# Side-chain replacements in a minibinder against a DUF2780 protein

The target was a bacterial DUF2780 domain-containing protein.

Target sequence: MELIEMLTSQLGVTEEQAKGGSGLIFKMAKDKLQGEEFSQVADAVPDIEGMISSAPKAGVIGGLTSLLGGKAGHLAGLASGFKHLDLGGDMVGKFVPVILSFVQSKGGEGVKNILEKVMK

Starting minibinder sequence: SDSIEELRRMLRVSEREEGRYIRELERALAIGDPSSMKYIWRFLFIIVDYDERIERLERRIKALQ

Structure prediction before any mutation:
């Protein structure tokens, strides 16, 4: 898959880390976007559901989500998932631009803007 | 030092530190500019680390009761 190759070559991560990290980001997008918005993102990303289902299950649930609130709770879940993939804290910030570039190349600026809205 | 009292002290310290980093995260989110995003992720990883530590300490204390 082109996205996985972009992540491994640009960020120096393994294929498992690239697939898992991307899956975590797309899962957060699926949870936050309206169904029609997510469908536009999904049209740009082949096998997005397969990537989401293969993402590591985040261990930070309930208590920390409540403590941080909904906005920060999703980000904490993403951070926990990246930690379980042995990816550093800076790596989340490096994944996002690569994924946005890929989505823009496949689905255009409109689809990139939809996904970018979730990442903020 | 496996005593319940020492574990409870370590738990209180960890909870205080988690709270401090949560406040730092909240400040960074309120600023909201691109330069603050790197601090947001750093604080989130620290918070997650303390939360996992707190969970482990709570399990150890419960096991000794």

All structures and binding effects here are model predictions, and experiments might show otherwise.

## Helix 1 and the target's L67 region

The first mutant, E26R+E55V, replaced a glutamate in each binder helix, neither of which touched the target consistently. Predicted affinity rose, and this mutant became the running best. R26, on helix 1, formed a hydrogen bond to the backbone of target L67, whereas V55 made no lasting contact. Arginine can donate a hydrogen bond to a backbone carbonyl and glutamate cannot, which may explain the gain, although the replacements were not tested separately.

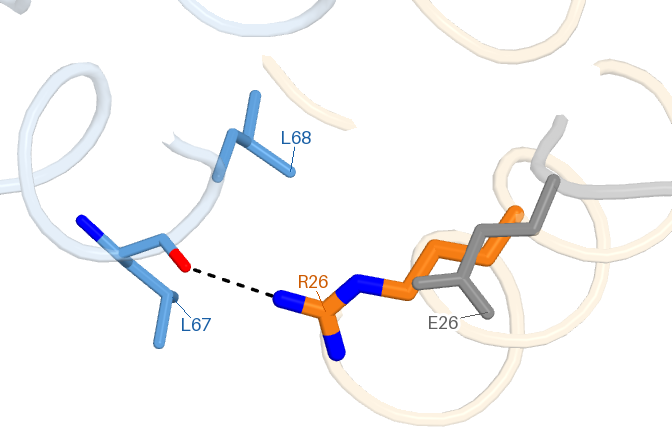
E26R beside target L67 and L68, with the old side chain in gray, the new one in orange and target residues in blue. Throughout, dashed lines are the polar contacts of just the one model drawn; the text follows the consensus of the predictions, so the two can differ.

## The central face of helix 2

In F45M+I47F, the binder gave up a phenylalanine that lay against target A79, K83, G88 and G89, and an isoleucine that touched target L64. The mutant scored far below the running best. It could not be placed reliably on the target, so its contacts were unknown. Loss of the flat ring at 45, added bulk at 47, or both could have been responsible.

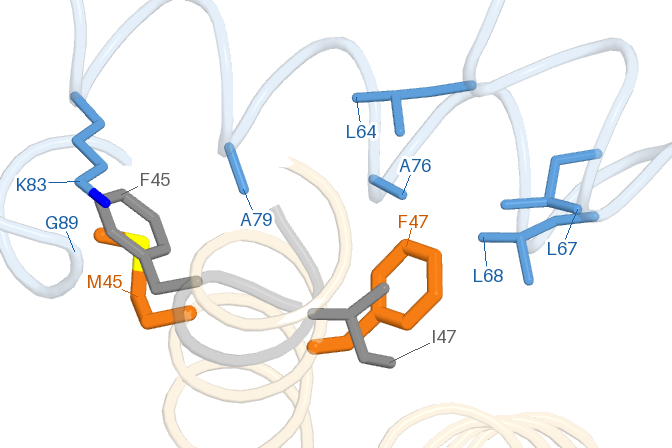
F45M+I47F with target L64, A79, K83 and G89 among the surrounding residues.

L29W+F45R+V48D changed F45 again, together with binder L29, which grazed target A72 from helix 1, and V48, which rested on target S80. The calculation strongly disfavored this combination and gave no dependable binding geometry. Placing charges at two nonpolar contact positions probably carried a desolvation cost, though the large tryptophan may also have contributed.

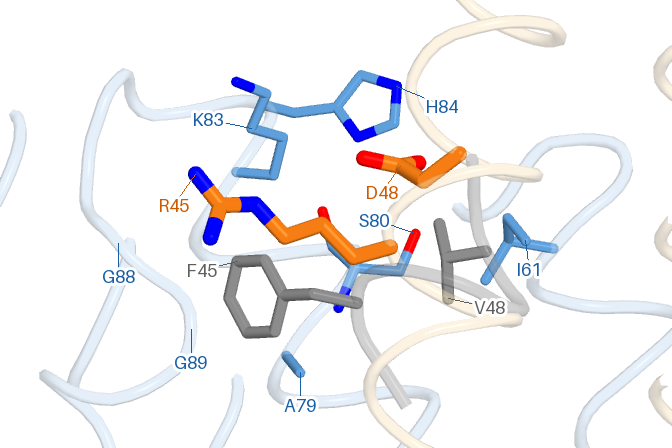
V48D and F45R near target A79, S80, K83, G88 and G89.

Binder L44 contacted target L75 and A76, and binder D49 formed a salt bridge with target K83. With L44I+D49E, predicted affinity fell, and the binder's position became uncertain. Both replacements preserved chemical character, which suggested that shape mattered: isoleucine branches closer to the backbone than leucine, and glutamate holds its charge farther out than aspartate.

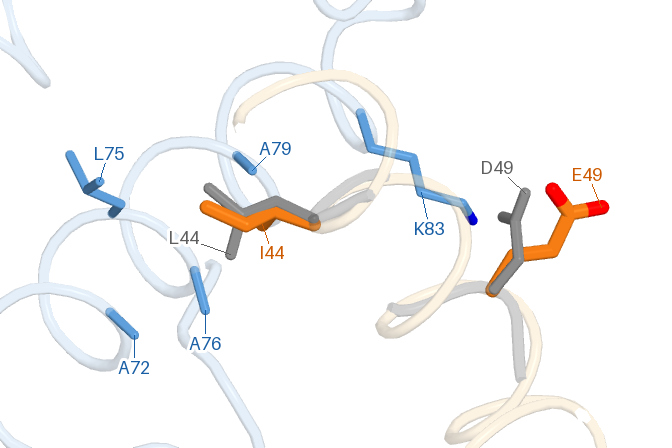
L44I+D49E alongside target A72, L75, A76, A79 and K83.

I22L+F45W altered the helix 1 isoleucine that sat against target L67 and L68 and enlarged the ring facing target A79 and G89. It was markedly inferior by the score, and no trustworthy complex emerged. Tryptophan may have been too large for the phenylalanine site, but its effect could not be separated from that of I22L.

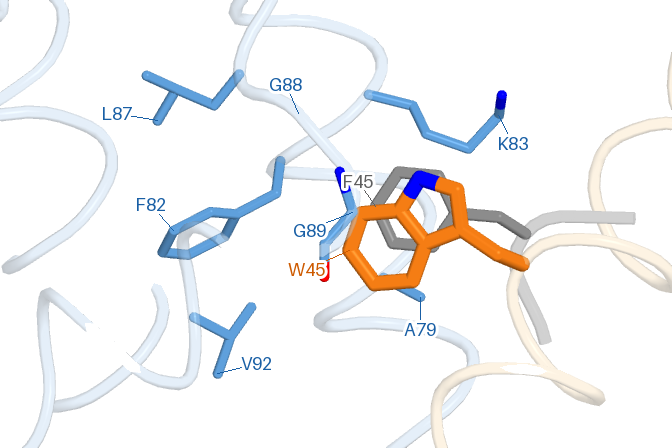
F45W among target A79, F82, K83, G88 and G89.

The mutant L44H+D51N replaced the leucine next to target L75 and A76 and an aspartate that leaned on target L64. Predicted affinity fell sharply. The modelled arrangement was too uncertain to interpret, but a polar histidine would plausibly be a poor partner for leucine and alanine. The contribution of D51N remained unresolved.

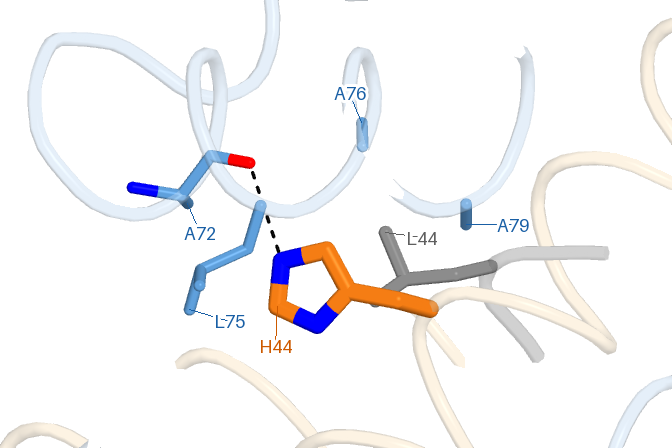
L44H facing target A72, L75, A76 and A79.

F45S+D51M removed the ring from the surface around target A79 and G89 and exchanged the aspartate beside target L64 for methionine. This pair scored below the running best and had no well-defined placement. Serine would be expected to leave much of that surface uncovered, although the methionine could have shared in the loss.

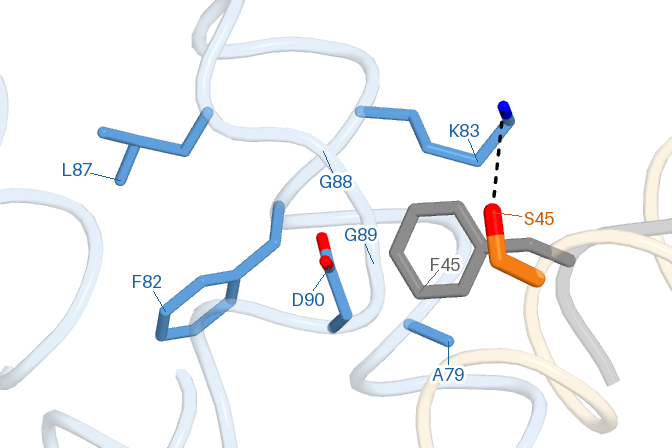
F45S with target A79, F82, K83, G88 and G89.

## The periphery and the target's I61–L67 stretch

S36L changed a helix 2 serine that had no persistent partner on the target. The calculation favored it, and it joined E26R and E55V in the running best. Binder L36 also stayed clear of the target, so contacts did not explain the gain. Leucine's greater helix propensity may have stabilized the binder itself.

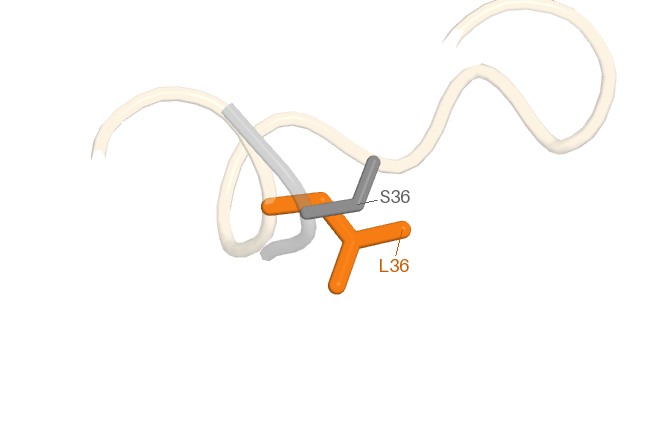
S36L on the binder, with no target residue near enough to be drawn.

E18R+D51Q replaced two acidic binder residues near target L64, which E18 only brushed and D51 rested against. The mutant was superior by the score, and both replacements were carried forward. R18 lay along target L67, while Q51 kept the L64 contact and also reached target I61. Longer side chains without negative charge may have suited this nonpolar stretch, but neither could be credited alone.

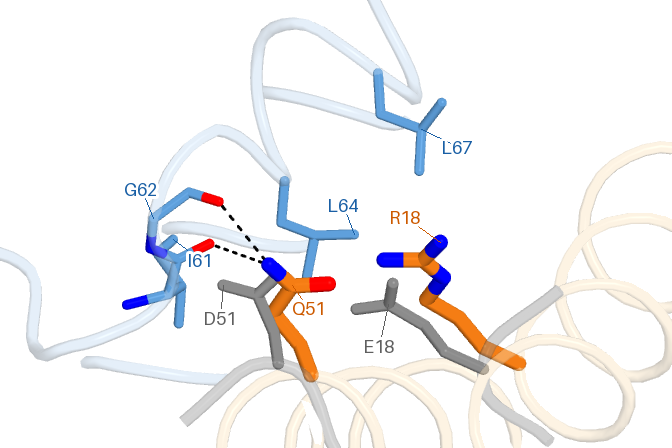
D51Q and E18R around target I61, G62, L64 and L67.

R18Y+I47E then exchanged the new arginine on target L67 and the isoleucine on target L64. A large fall in predicted affinity followed, and the binding mode was left unresolved. A carboxylate beside L64 would probably be costly to bury, and tyrosine may not have reproduced the arginine's contact.

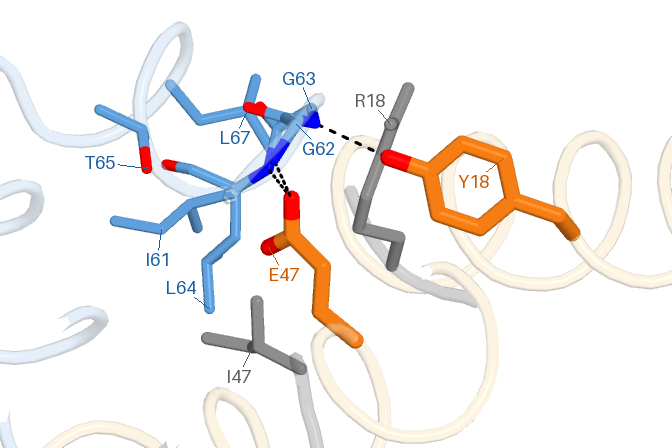
I47E and R18Y beside target I61, G62, G63, L64, T65 and L67.

F43L replaced a helix 2 phenylalanine that did not regularly meet the target. Predicted affinity was essentially unchanged, and the running best kept F43. The leucine likewise found no partner, consistent with a position outside the interface.

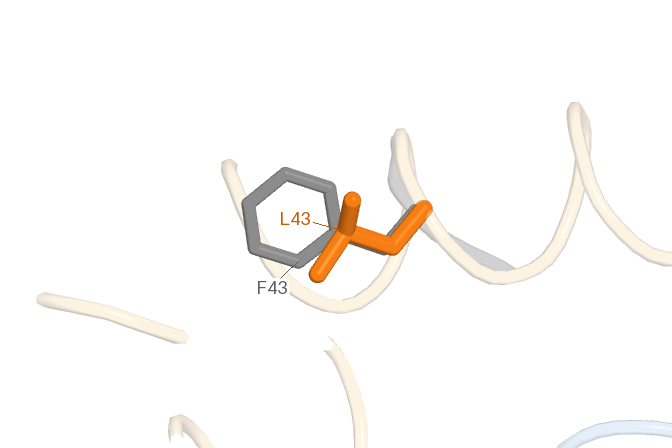
F43L on the binder, with no target residue within drawing range.

## Helix 2 and the target's L75–G93 surface

L44R+F45Q+D49E combined replacements at the binder's contact with target L75 and A76, its ring contact around A79 and G89, and its salt bridge to K83. The mutant was strongly disfavored by the calculation and could not be positioned with confidence. Putting charged and polar groups in place of adjacent hydrophobic side chains was a likely cause, though D49E could also have mattered.

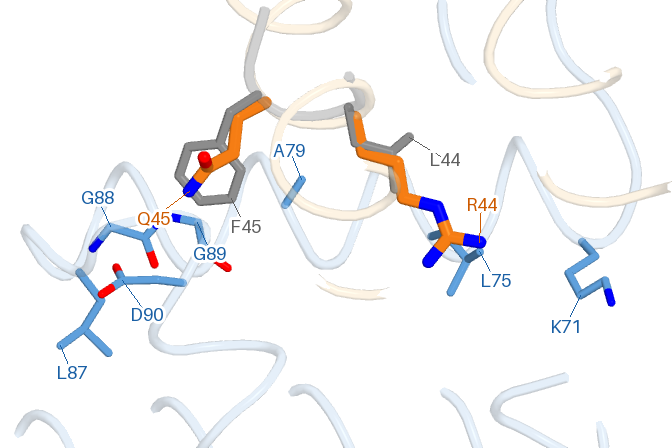
F45Q and L44R, laid onto the earlier design's pose, near target K71, L75, A79, G88 and G89.

In R26I+L44M, the residues replaced were the arginine bonded to the backbone of target L67 and the leucine against target L75 and A76. It scored far below the running best. I26 had no stable contact, whereas M44 retained target L75 and A76 and extended to L68 and A79. The wider reach thus did not ensure a better design. The lost hydrogen bond, the cost of ordering a flexible methionine, or both may have outweighed it.

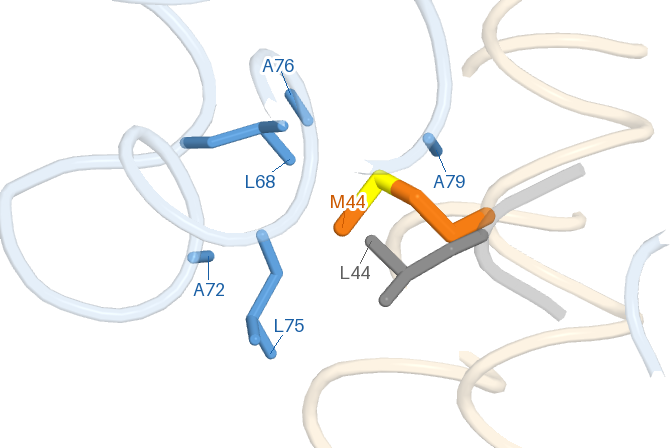
L44M among target L68, A72, L75, A76 and A79.

V48E changed only the valine resting on target S80. Predicted affinity fell. E48 still touched S80 and added a hydrogen bond to it, while binder W41 gained target G89 and binder L44 gained target A79. Binder V55, however, lost a contact with target V60 that it had in the running best. The hydrogen bond probably did not repay the partial burial of a charge, a reading compatible with the earlier mutant containing V48D.

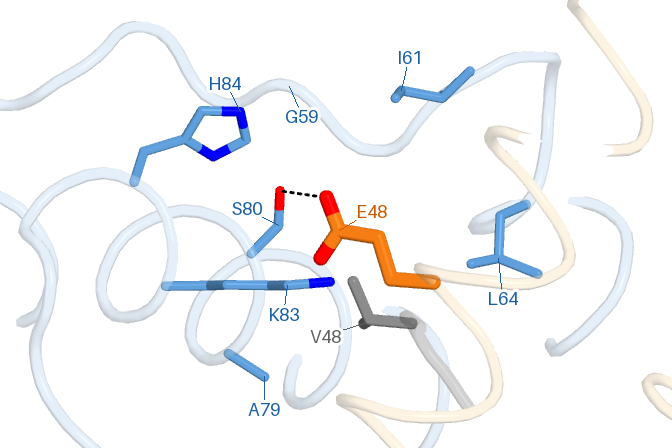
V48E with target I61, L64, A79, S80, K83 and H84.

W41F+V48I+A63E replaced a tryptophan seated on target L75, L78, A79 and V92, the valine on target S80, and an alanine with no regular target contact. It scored above the running best and took its place. F41 kept the tryptophan's partners and added target G89, I48 spanned target A79, S80 and K83, and E63 remained unengaged.

Elsewhere, binder M37 gained target V92 and G93, and binder L44 gained target A79. The salt bridge from binder E52 to target K83 was lost, as was the contact of binder V55 with target V60. A smaller ring at 41 and a larger aliphatic group at 48 may have seated the helix more evenly, but no single replacement was isolated.

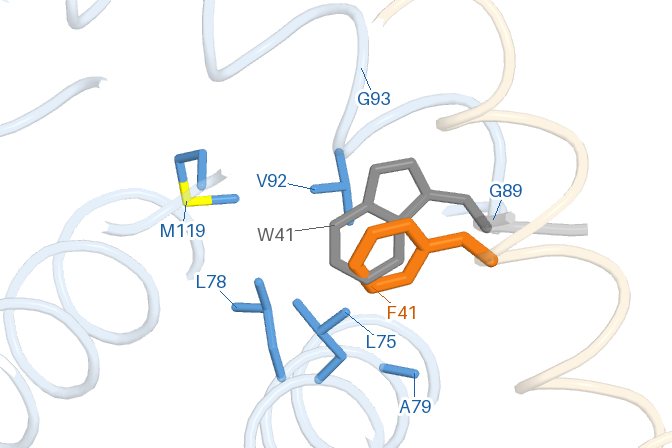
W41F surrounded by target L75, L78, A79, G89, V92, G93 and M119.

S1N+E17K+F45D changed two binder residues without stable target contacts, along with the phenylalanine that by then touched target A79, F82, K83, G88 and G89. The mutant was inferior by the score. D45 made a hydrogen bond to the backbone of target G89 in place of the ring's contacts. Binder M37 also lost target V92 and G93, and binder F41 lost target L78. Removal of the ring was the most plausible cause, although effects of S1N and E17K were not excluded.

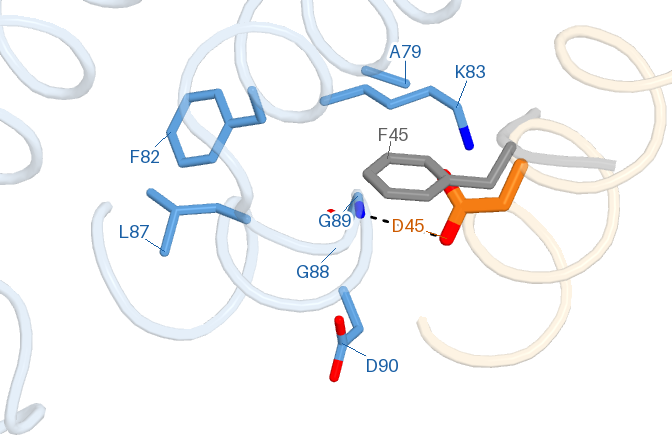
F45D next to target A79, F82, K83, G88, G89 and D90.

## The whole interface

The best design overall was the one produced by W41F+V48I+A63E, which differed from the start by E18R+E26R+S36L+W41F+V48I+D51Q+E55V+A63E. It scored far above the starting design, and its interface was predicted with confidence.

Final minibinder sequence: SDSIEELRRMLRVSERERGRYIRELRRALAIGDPSLMKYIFRFLFIIIDYQERIVRLERRIKELQ

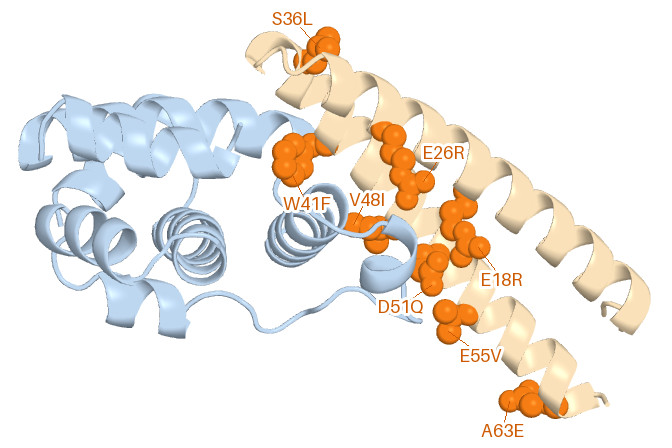
The final complex, with the target in pale blue, the binder in pale orange and side chains that differ from the start as orange spheres.

The predictions favored a closely fitted hydrophobic face on helix 2. Binder F41 and L44 covered the surface around target L75 and A79, F45 extended from target A79 and F82 to G88 and G89, and I48 lay over target A79, S80 and K83. Small target residues such as alanine and glycine leave shallow surfaces that rings and aliphatic groups can approach closely. Every mutant that changed binder L44 or F45 was disfavored, although each also carried other replacements.

Around this core, the favored design placed nonpolar I22 on target L67 and L68, I47 on L64, L29 on K71 and A72, and M37 on V92 and G93. Long polar side chains bonded to the target backbone, with binder R26 reaching L67 and L68 and binder Q51 reaching I61 and G62. Binder D49 supplied the salt bridge to target K83. At the margins, binder R18 touched target L67, binder K38 touched target D90, and binder E52 and V55 touched target I61.

For this target, the calculations therefore favored phenylalanine at binder positions 41 and 45, leucine at 44 and isoleucine at 47 and 48, bordered by hydrogen-bond donors at 26 and 51 and with aspartate retained at 49. They argued directly against glutamate at 48 and, less directly, against charged or polar residues at 44, 45 and 47. Even hydrophobic alternatives of a different size or shape at those three positions appeared only in disfavored mutants.